# Minibinder substitutions against Methanoregula ribonuclease III

Target, ribonuclease III from Methanoregula (possibly one domain of it): MDAAKISKLEKRLGHEFTNKKELYRALTHSTFSKEERERKVGARKCPHQETYATLGDAVLKAGFVLLLMDRGLNTKGDITIVKSDLEKNLKLAAVGKRLHLLDDNLILHRMGEGEQLKKGTKKLCADTVEALVGAIFLDTGRSLPETIVCISKIFKPELQDMEKRSHPSPL

Starting binder: QAETRFGEDRKRFLELASGFPFEERIQLLQDLLEIESVADEIEMEEEEEEEEEEEEEREEEEEEEEEEEG

A model of the two together, with the target as the first chain:
């Protein structure tokens, strides 16, 4: 894994990992882990991103609600908007592109070109973004406030868009 | 018993949401509990993997010691 590209990723995330194993797990797709297990070399020790992505999804849902509350967007309609947007892999895939996950070839996977062209690349990016959020949460010692700071940086354009659609309160 | 950082954060955030409609406060609570549940599951899996590694290393050390004595 290219150390310079990893350092740039950490800068874009706003978080430098204390435990790099968490970062690398978040970057490991199940197709890569499956291939390693079938070769039996280190098979039990090739964990992958799936449960980290589950954690990151939960963290993002709560985190976005809290971020919107802090910005005065705290009505039922505003919360519904957050949940609707987070259900769309397209938004998370755009975030993954901003993080250079594909351009820098940071995700460990064994998906062929055919699978990638069939929407596999968007889901791969989306799941990896969620897994990175989960990894940050774990690396902070389960600090939602520290993780929310990272979320606000990573998702800044999406948060601004949500504020515009929700007609945020004047200062 | 140690008060967890996440448990303290959960309490604070639910207090901040005390002015929200009831349904939204319940949903926030459910989201926060899900975070804790999933994080606990991950930690348990990682602890089991570490215990397996330590057991395998100890068994290898015992086999090496027996071979040297034999």
């Amino acid at each position: 894994m290219d150390a310079a590209k990893i350092s740039k990723l950490e800068k874009r995330l706003g978080h430098e990992f204390t435990n790099k194993k968490e970062l690398y797990r978040a970057l490991t797709h199940s197709t890569f882990s499956k291939e390693e297990r079938e070769r039996k070399v280190g098979a039990r020790k090739c964990p992958h991103q799936e449960t980290y992505a589950t954690l990151g999804d939960a963290v993002l849902k709560a985190g976005f609600v809290l971020l919107l509350m802090d910005r005065g967007l705290n009505t039922k309609g505003d919360i519904t908007i957050v949940k609707s947007d987070l259900e769309k892999n397209l938004k998370l895939a755009a975030v993954g592109k901003r993080l250079h996950l594909l351009d820098d070839n940071l995700i460990l996977h064994r998906m062929g070109e055919g699978e990638q062209l069939k929407k596999g690349t968007k889901k791969l990016c989306a799941d990896t973004v969620e897994a990175l959020v989960g990894a940050i949460f774990l690396d902070t010692g389960r600090s939602l406030p520290e993780t929310i700071v990272c979320i606000s940086k990573i998702f800044k354009p999406e948060l601004q868009d949500m504020e515009k659609r929700s007609h945020p309160s004047p200062l | 018993q140690a008060e967890t950082r996440f448990g303290e954060d959960r309490k604070r955030f639910l207090e901040l949401a005390s002015g929200f409609p009831f349904e939204e406060r319940i949903q926030l609570l459910q989201d926060l509990l899900e975070i804790e549940s999933v994080a606990d599951e991950i930690e348990m899996e990682e602890e089991e993997e570490e215990e397996e590694e330590e057991e395998e290393e100890r068994e290898e050390e015992e086999e090496e010691e027996e071979e040297e004595e034999g």

Every structure here, and every gain, loss or tie, is computed rather than measured.

## Variant 1: F6W and I35V

F6W with I35V is predicted to hurt binding badly, so the starting design remains the incumbent, the best so far. In binder helix 1, F6 rests against target F137 and L144, whereas W6 only grazes F137. In helix 2, V35 keeps the contacts I35 makes with target A58, V59 and F137. Binder E23 also loses its salt bridge to target K76. The larger ring at position 6 may fit its hydrophobic patch poorly.

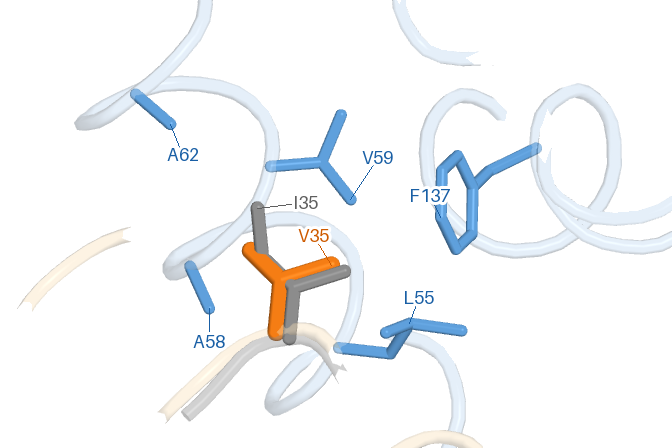
I35V with target L55, A58, V59, A62 and F137; in close-ups, the old side chain is gray, the new one orange and target residues blue. Dashes in these pictures mark polar contacts in a single prediction; the text counts only contacts that most of the models share.

## Variant 2: D31N and E36N

Swapped into the incumbent, D31N and E36N sharply impair modelled binding and are dropped. Both sit in helix 2. D31 forms a salt bridge with target K83, while neutral N31 merely brushes target K61 and A62. N36 gains a hydrogen bond to target R142, which E36 hardly reaches. That bond probably cannot repay the lost charge pair.

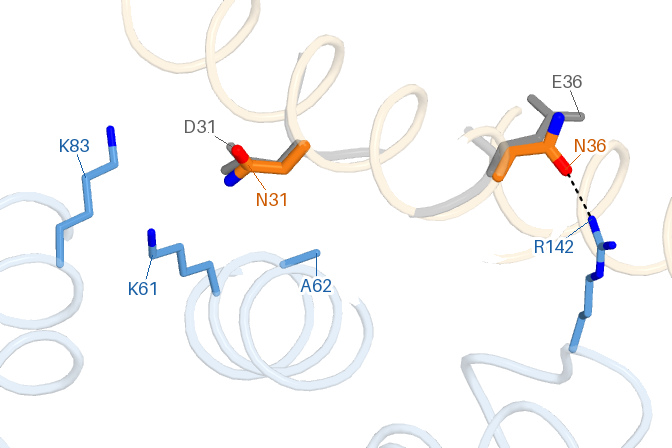
D31N and E36N with target K61, A62, K83 and R142.

## Variant 3: L16F and E46I

L16F plus E46I, against the incumbent: predicted far worse, not kept. L16, in helix 1, only skims target M69. E46, in helix 2, makes a salt bridge to target R25 and a hydrogen bond to target Y52, neither possible for isoleucine. The variant cannot be placed reliably on the target, so added bulk at 16 and lost polarity at 46 both remain suspects.

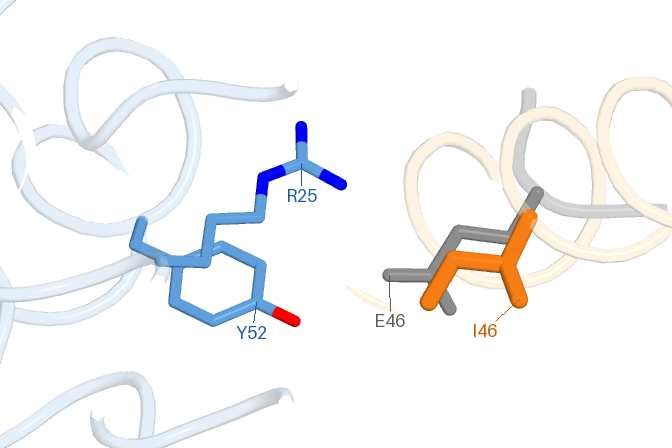
E46I with target R25 and Y52.

## Variant 4: L28E and E53D

As I read the prediction, L28E with E53D is a large loss for binding, and the incumbent stands. In helix 2, L28 lies against target A62 and L66, and E53 against target K45. No dependable binding arrangement emerges for the variant. Putting a charge on a hydrophobic surface at 28 seems a likelier cause than shortening the acid at 53.

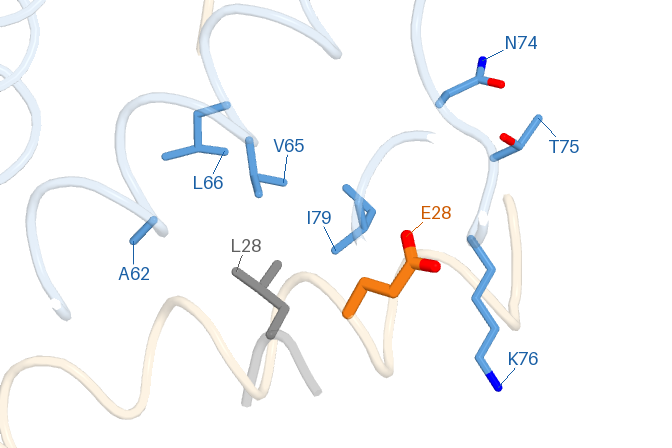
L28E with target A62, V65, L66, N74, T75, K76 and I79.

## Variant 5: F13L and Q27N

F13L with Q27N seems to hurt predicted binding and is set aside. F13, in helix 1, spans target L66, L144 and P145; L13 keeps L66 and picks up A62 but leaves the other two. Position 27, in helix 2, just grazes target K83 either way. Despite some new packing elsewhere, the salt bridges from binder E23 to target K76 and binder D31 to target K83 disappear. The smaller residue at 13 may let the helices settle differently.

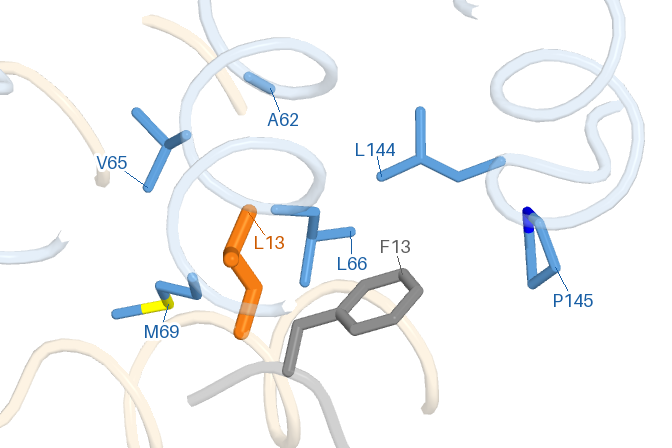
F13L with target A62, V65, L66, M69, L144 and P145.

## Variant 6: E23P and E43T

Introducing E23P and E43T lowers computed binding, so neither is retained. Both helix 2 glutamates form salt bridges, E23 with target K76 and E43 with target R142. P23 makes no lasting contact, and T43 keeps a hydrogen bond to R142. Losing these charge pairs could explain the decline, as could the modest fit of threonine and proline to a helix.

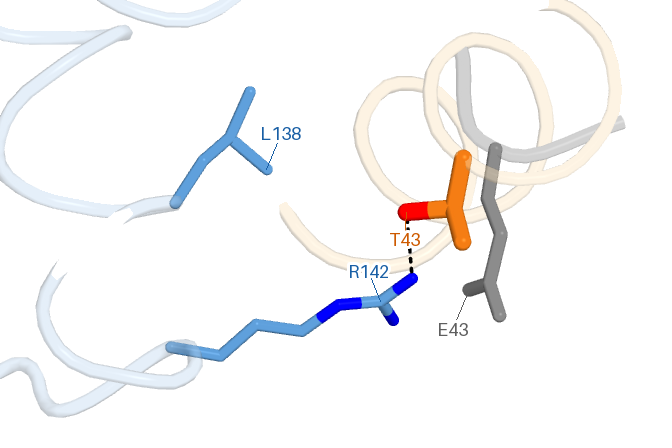
E43T with target L138 and R142.

## Variant 7: E24L and I35V

E24L plus I35V, against the incumbent: predicted better, and now the new incumbent. In helix 2, E24 leans on target K76 and I79, while L24 sits against M69 and I79, plausibly a better match for those nonpolar side chains. V35 again preserves contact with target A58, V59 and F137. Binder D31 gains packing with target K61 and A62, while binder F20, E34 and I42 each shed some contact. Valine is evidently acceptable at 35 here, which points toward F6W as the trouble in variant 1.

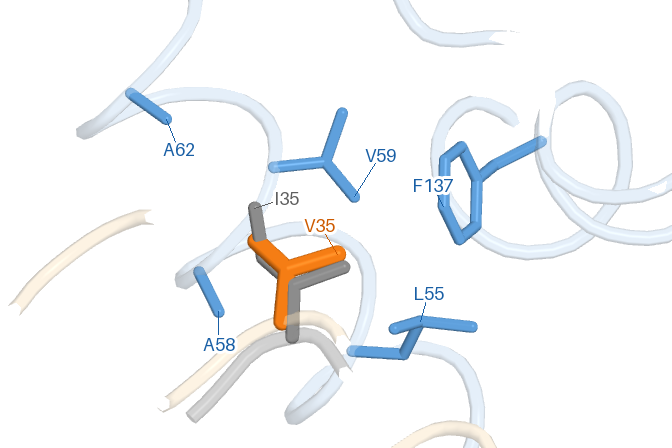
I35V with target L55, A58, V59, A62 and F137.

## Variant 8: E23D and E46Q

To my eye, E23D with E46Q is a predicted gain for binding, and both join the incumbent. In helix 2, E23 by now scarcely reaches target K76; the shorter D23 nestles against it, and neighbouring L24 gains contact with K76 too. Q46 gives up the salt bridge to target R25 and the hydrogen bond to target Y52, only brushing them. Closer packing around K76 may outweigh that loss. The acid at 46 appears dispensable, so its removal alone is a doubtful explanation for variant 3.

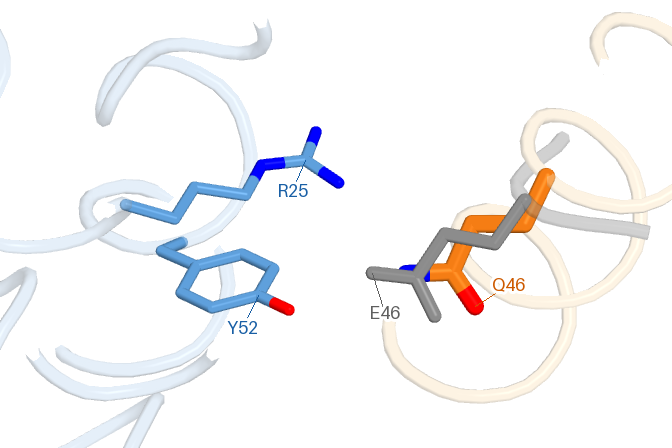
E46Q with target R25 and Y52.

## Variant 9: D23W and A39Y

D23W with A39Y looks severely damaging to modelled binding and is discarded. In helix 2, D23 contacts target K76, and A39 lies close against target R142, hydrogen-bonding to it through the backbone. The variant yields no trustworthy complex. Either large aromatic could crowd a site that a small residue fills comfortably.

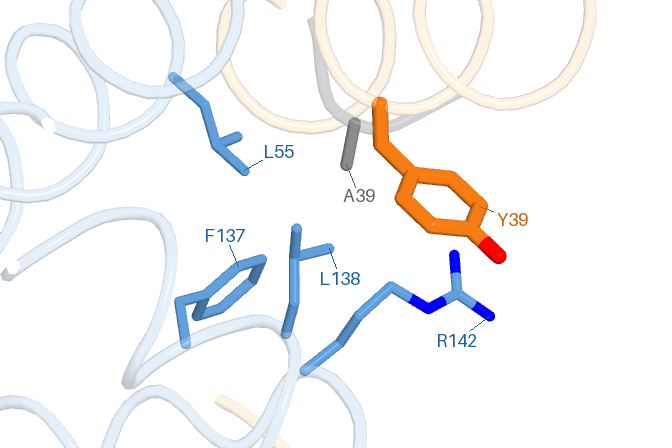
A39Y with target L55, F137, L138 and R142.

## Variant 10: D9S and E49D

Placed in the incumbent, D9S and E49D greatly weaken predicted binding and go no further. D9, in helix 1, rests on target P145, whereas S9 only skims target R142 through P145. In helix 2, D49 keeps the contact E49 has with target K45 and adds a salt bridge. However, binder F6 leaves target F137 and L144, and binder F20 leaves target N74. A loosened helix 1 probably costs more than the new charge pair returns.

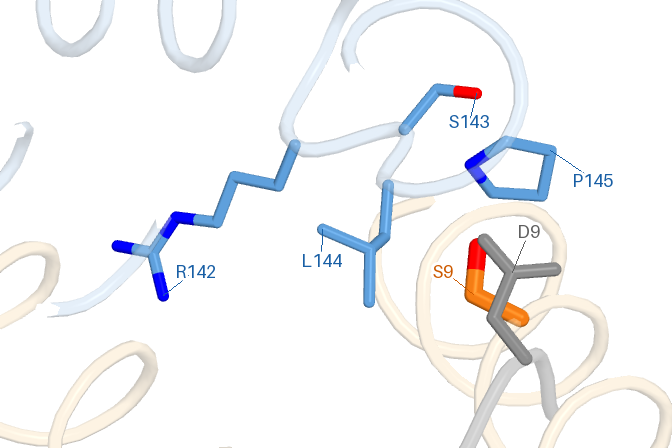
D9S with target R142, S143, L144 and P145.

## Variant 11: E3N and E43Q

E3N plus E43Q, against the incumbent: predicted about equivalent, so the incumbent stays. E3, in the binder's N-terminal loop, has no persistent partner, while N3 hydrogen-bonds to target R142. In helix 2, Q43 replaces a salt bridge to that arginine with a hydrogen bond. Either the changes offset each other or neutral polar partners serve well enough here.

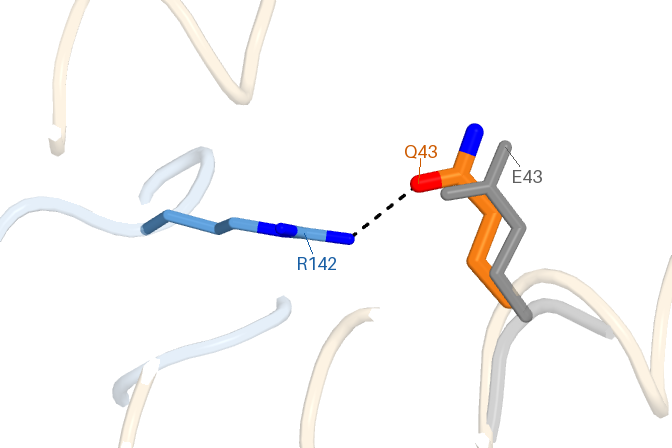
E43Q with target R142.

## Variant 12: L28F and L32K

I take L28F with L32K as a heavy loss in computed binding, and it is not adopted. In helix 2, L28 contacts target V65 and L66, and F28 extends to A62 and L144 as well. L32 lightly touches target A62 and L144; K32 brushes only A62. Binder F20 and E36 gain contacts, but F6 loses target F137 and L144, and D9 loses target P145. The added bulk, or a lysine beside this nonpolar surface, may displace helix 1.

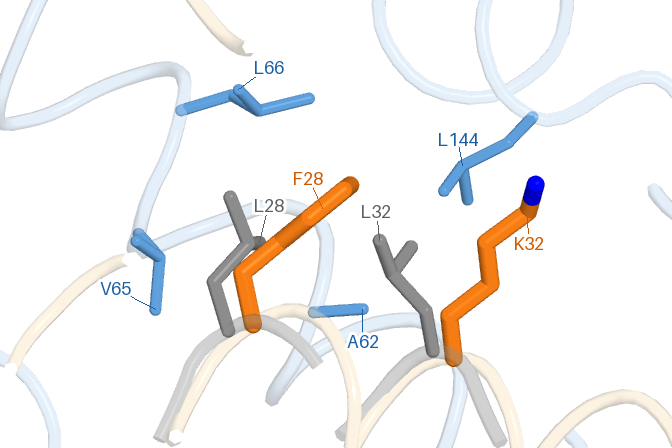
L28F and L32K with target A62, V65, L66 and L144.

## Variant 13: F6Y and L24A

F6Y with L24A appears to hurt predicted binding greatly, leaving the incumbent in place. In helix 1, Y6 retains the contacts of F6 with target F137 and L144. In helix 2, L24 covers target M69, K76 and I79, while A24 only just reaches N74 and I79. The lost packing at 24 is the more visible cause, though the tyrosine hydroxyl may also carry a cost.

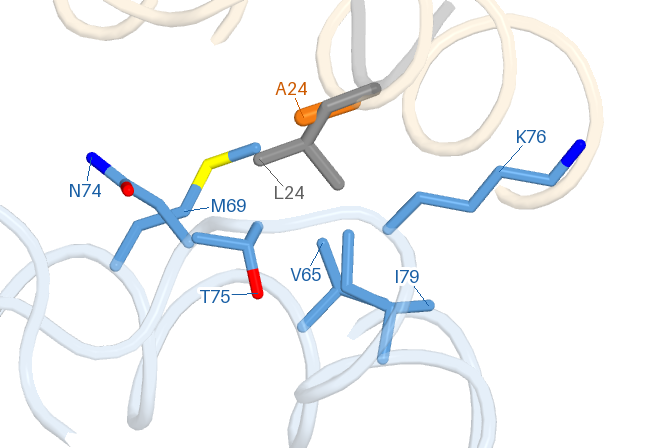
L24A with target V65, M69, N74, T75, K76 and I79.

## Variant 14: V35M and E53W

Added to the incumbent, V35M and E53W markedly impair modelled binding and are rejected. In helix 2, M35 keeps the valine's contacts with target A58, V59 and F137 and stretches to L144. W53 lies against target R44, which E53 only grazes. Meanwhile binder F6 loses both F137 and L144, suggesting that the longer methionine competes for its space.

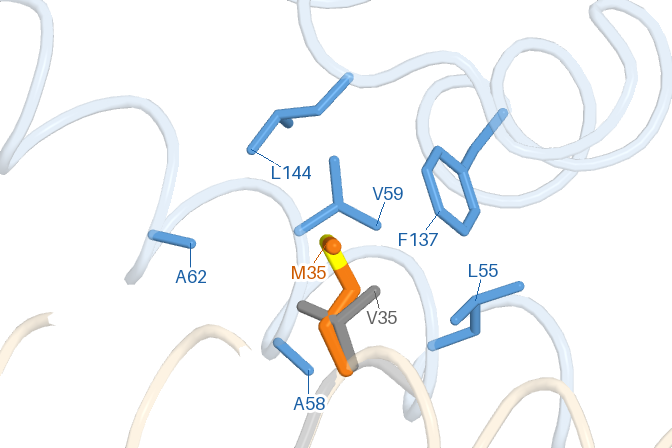
V35M with target L55, A58, V59, A62, F137 and L144.

## Variant 15: A17K and I42Q

A17K plus I42Q, against the incumbent: predicted far worse, not carried forward. A17, in helix 1, is at the edge of contact with target M69. I42, in helix 2, fits against target T51, Y52 and L55. The variant's position on the target is unresolved. Glutamine likely suits that largely nonpolar patch poorly, but a lysine near M69 could also interfere.

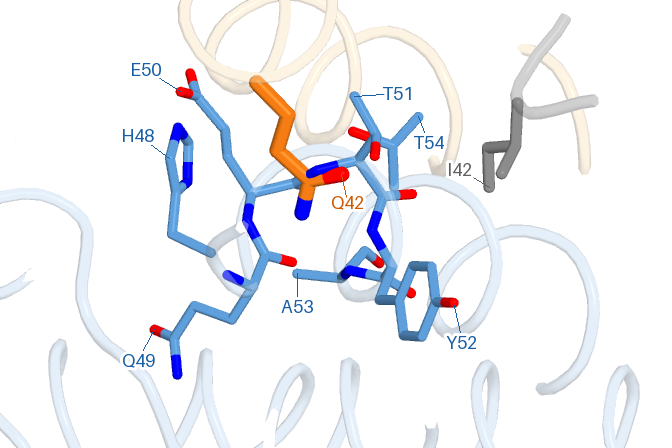
I42Q, with the variant laid onto the earlier design's pose, shown with target H48, Q49, E50, T51, Y52, A53 and T54.

## What this target wants from a binder

The best design is variant 8, which carries E23D, E24L, I35V and E46Q and is predicted to bind better than the start.

Final binder: QAETRFGEDRKRFLELASGFPFDLRIQLLQDLLEVESVADEIEMEQEEEEEEEEEEEREEEEEEEEEEEG

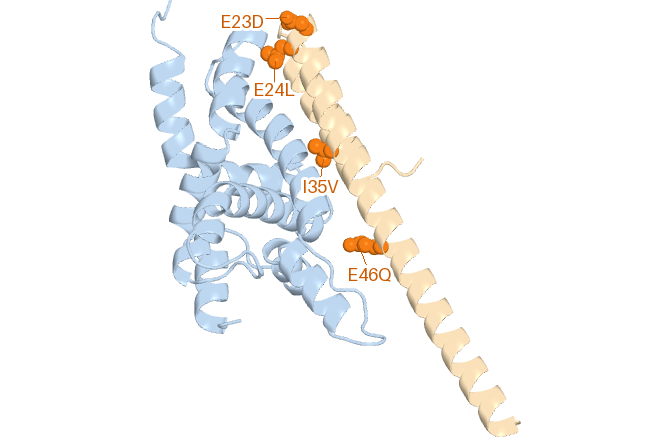
The whole final complex, with the target pale blue, the binder pale orange and side chains that differ from the start as orange spheres.

Because substitutions come in pairs, preferences at single positions are inferences. The predictions favor a closely fitted hydrophobic face. In binder helix 1, that means phenylalanine at 6, against target F137 and L144, and at 13, against target L66, L144 and P145. Binder F20, in the loop, covers target M69 and N74. Helix 2 supplies aliphatic side chains: L24 for target M69, K76 and I79; L28 for V65 and L66; V35 or I35 for A58, V59 and F137; V38 for T54 and L55; and I42 for T51, Y52 and L55.

Around that face, they favor binder D9 at target P145, D23 at K76 and D31 at K83, with a small A39 and acidic D40 at R142. Glutamine appears tolerable at binder positions 43 and 46.

They disfavor enlarging binder positions 6, 28, 35 and 39, shrinking 13 or 24, and putting polar or charged groups at 28, 32 or 42. Extra contacts deserve particular caution when they come at the expense of binder F6: every variant that loosens its hold on the target is predicted to bind far worse.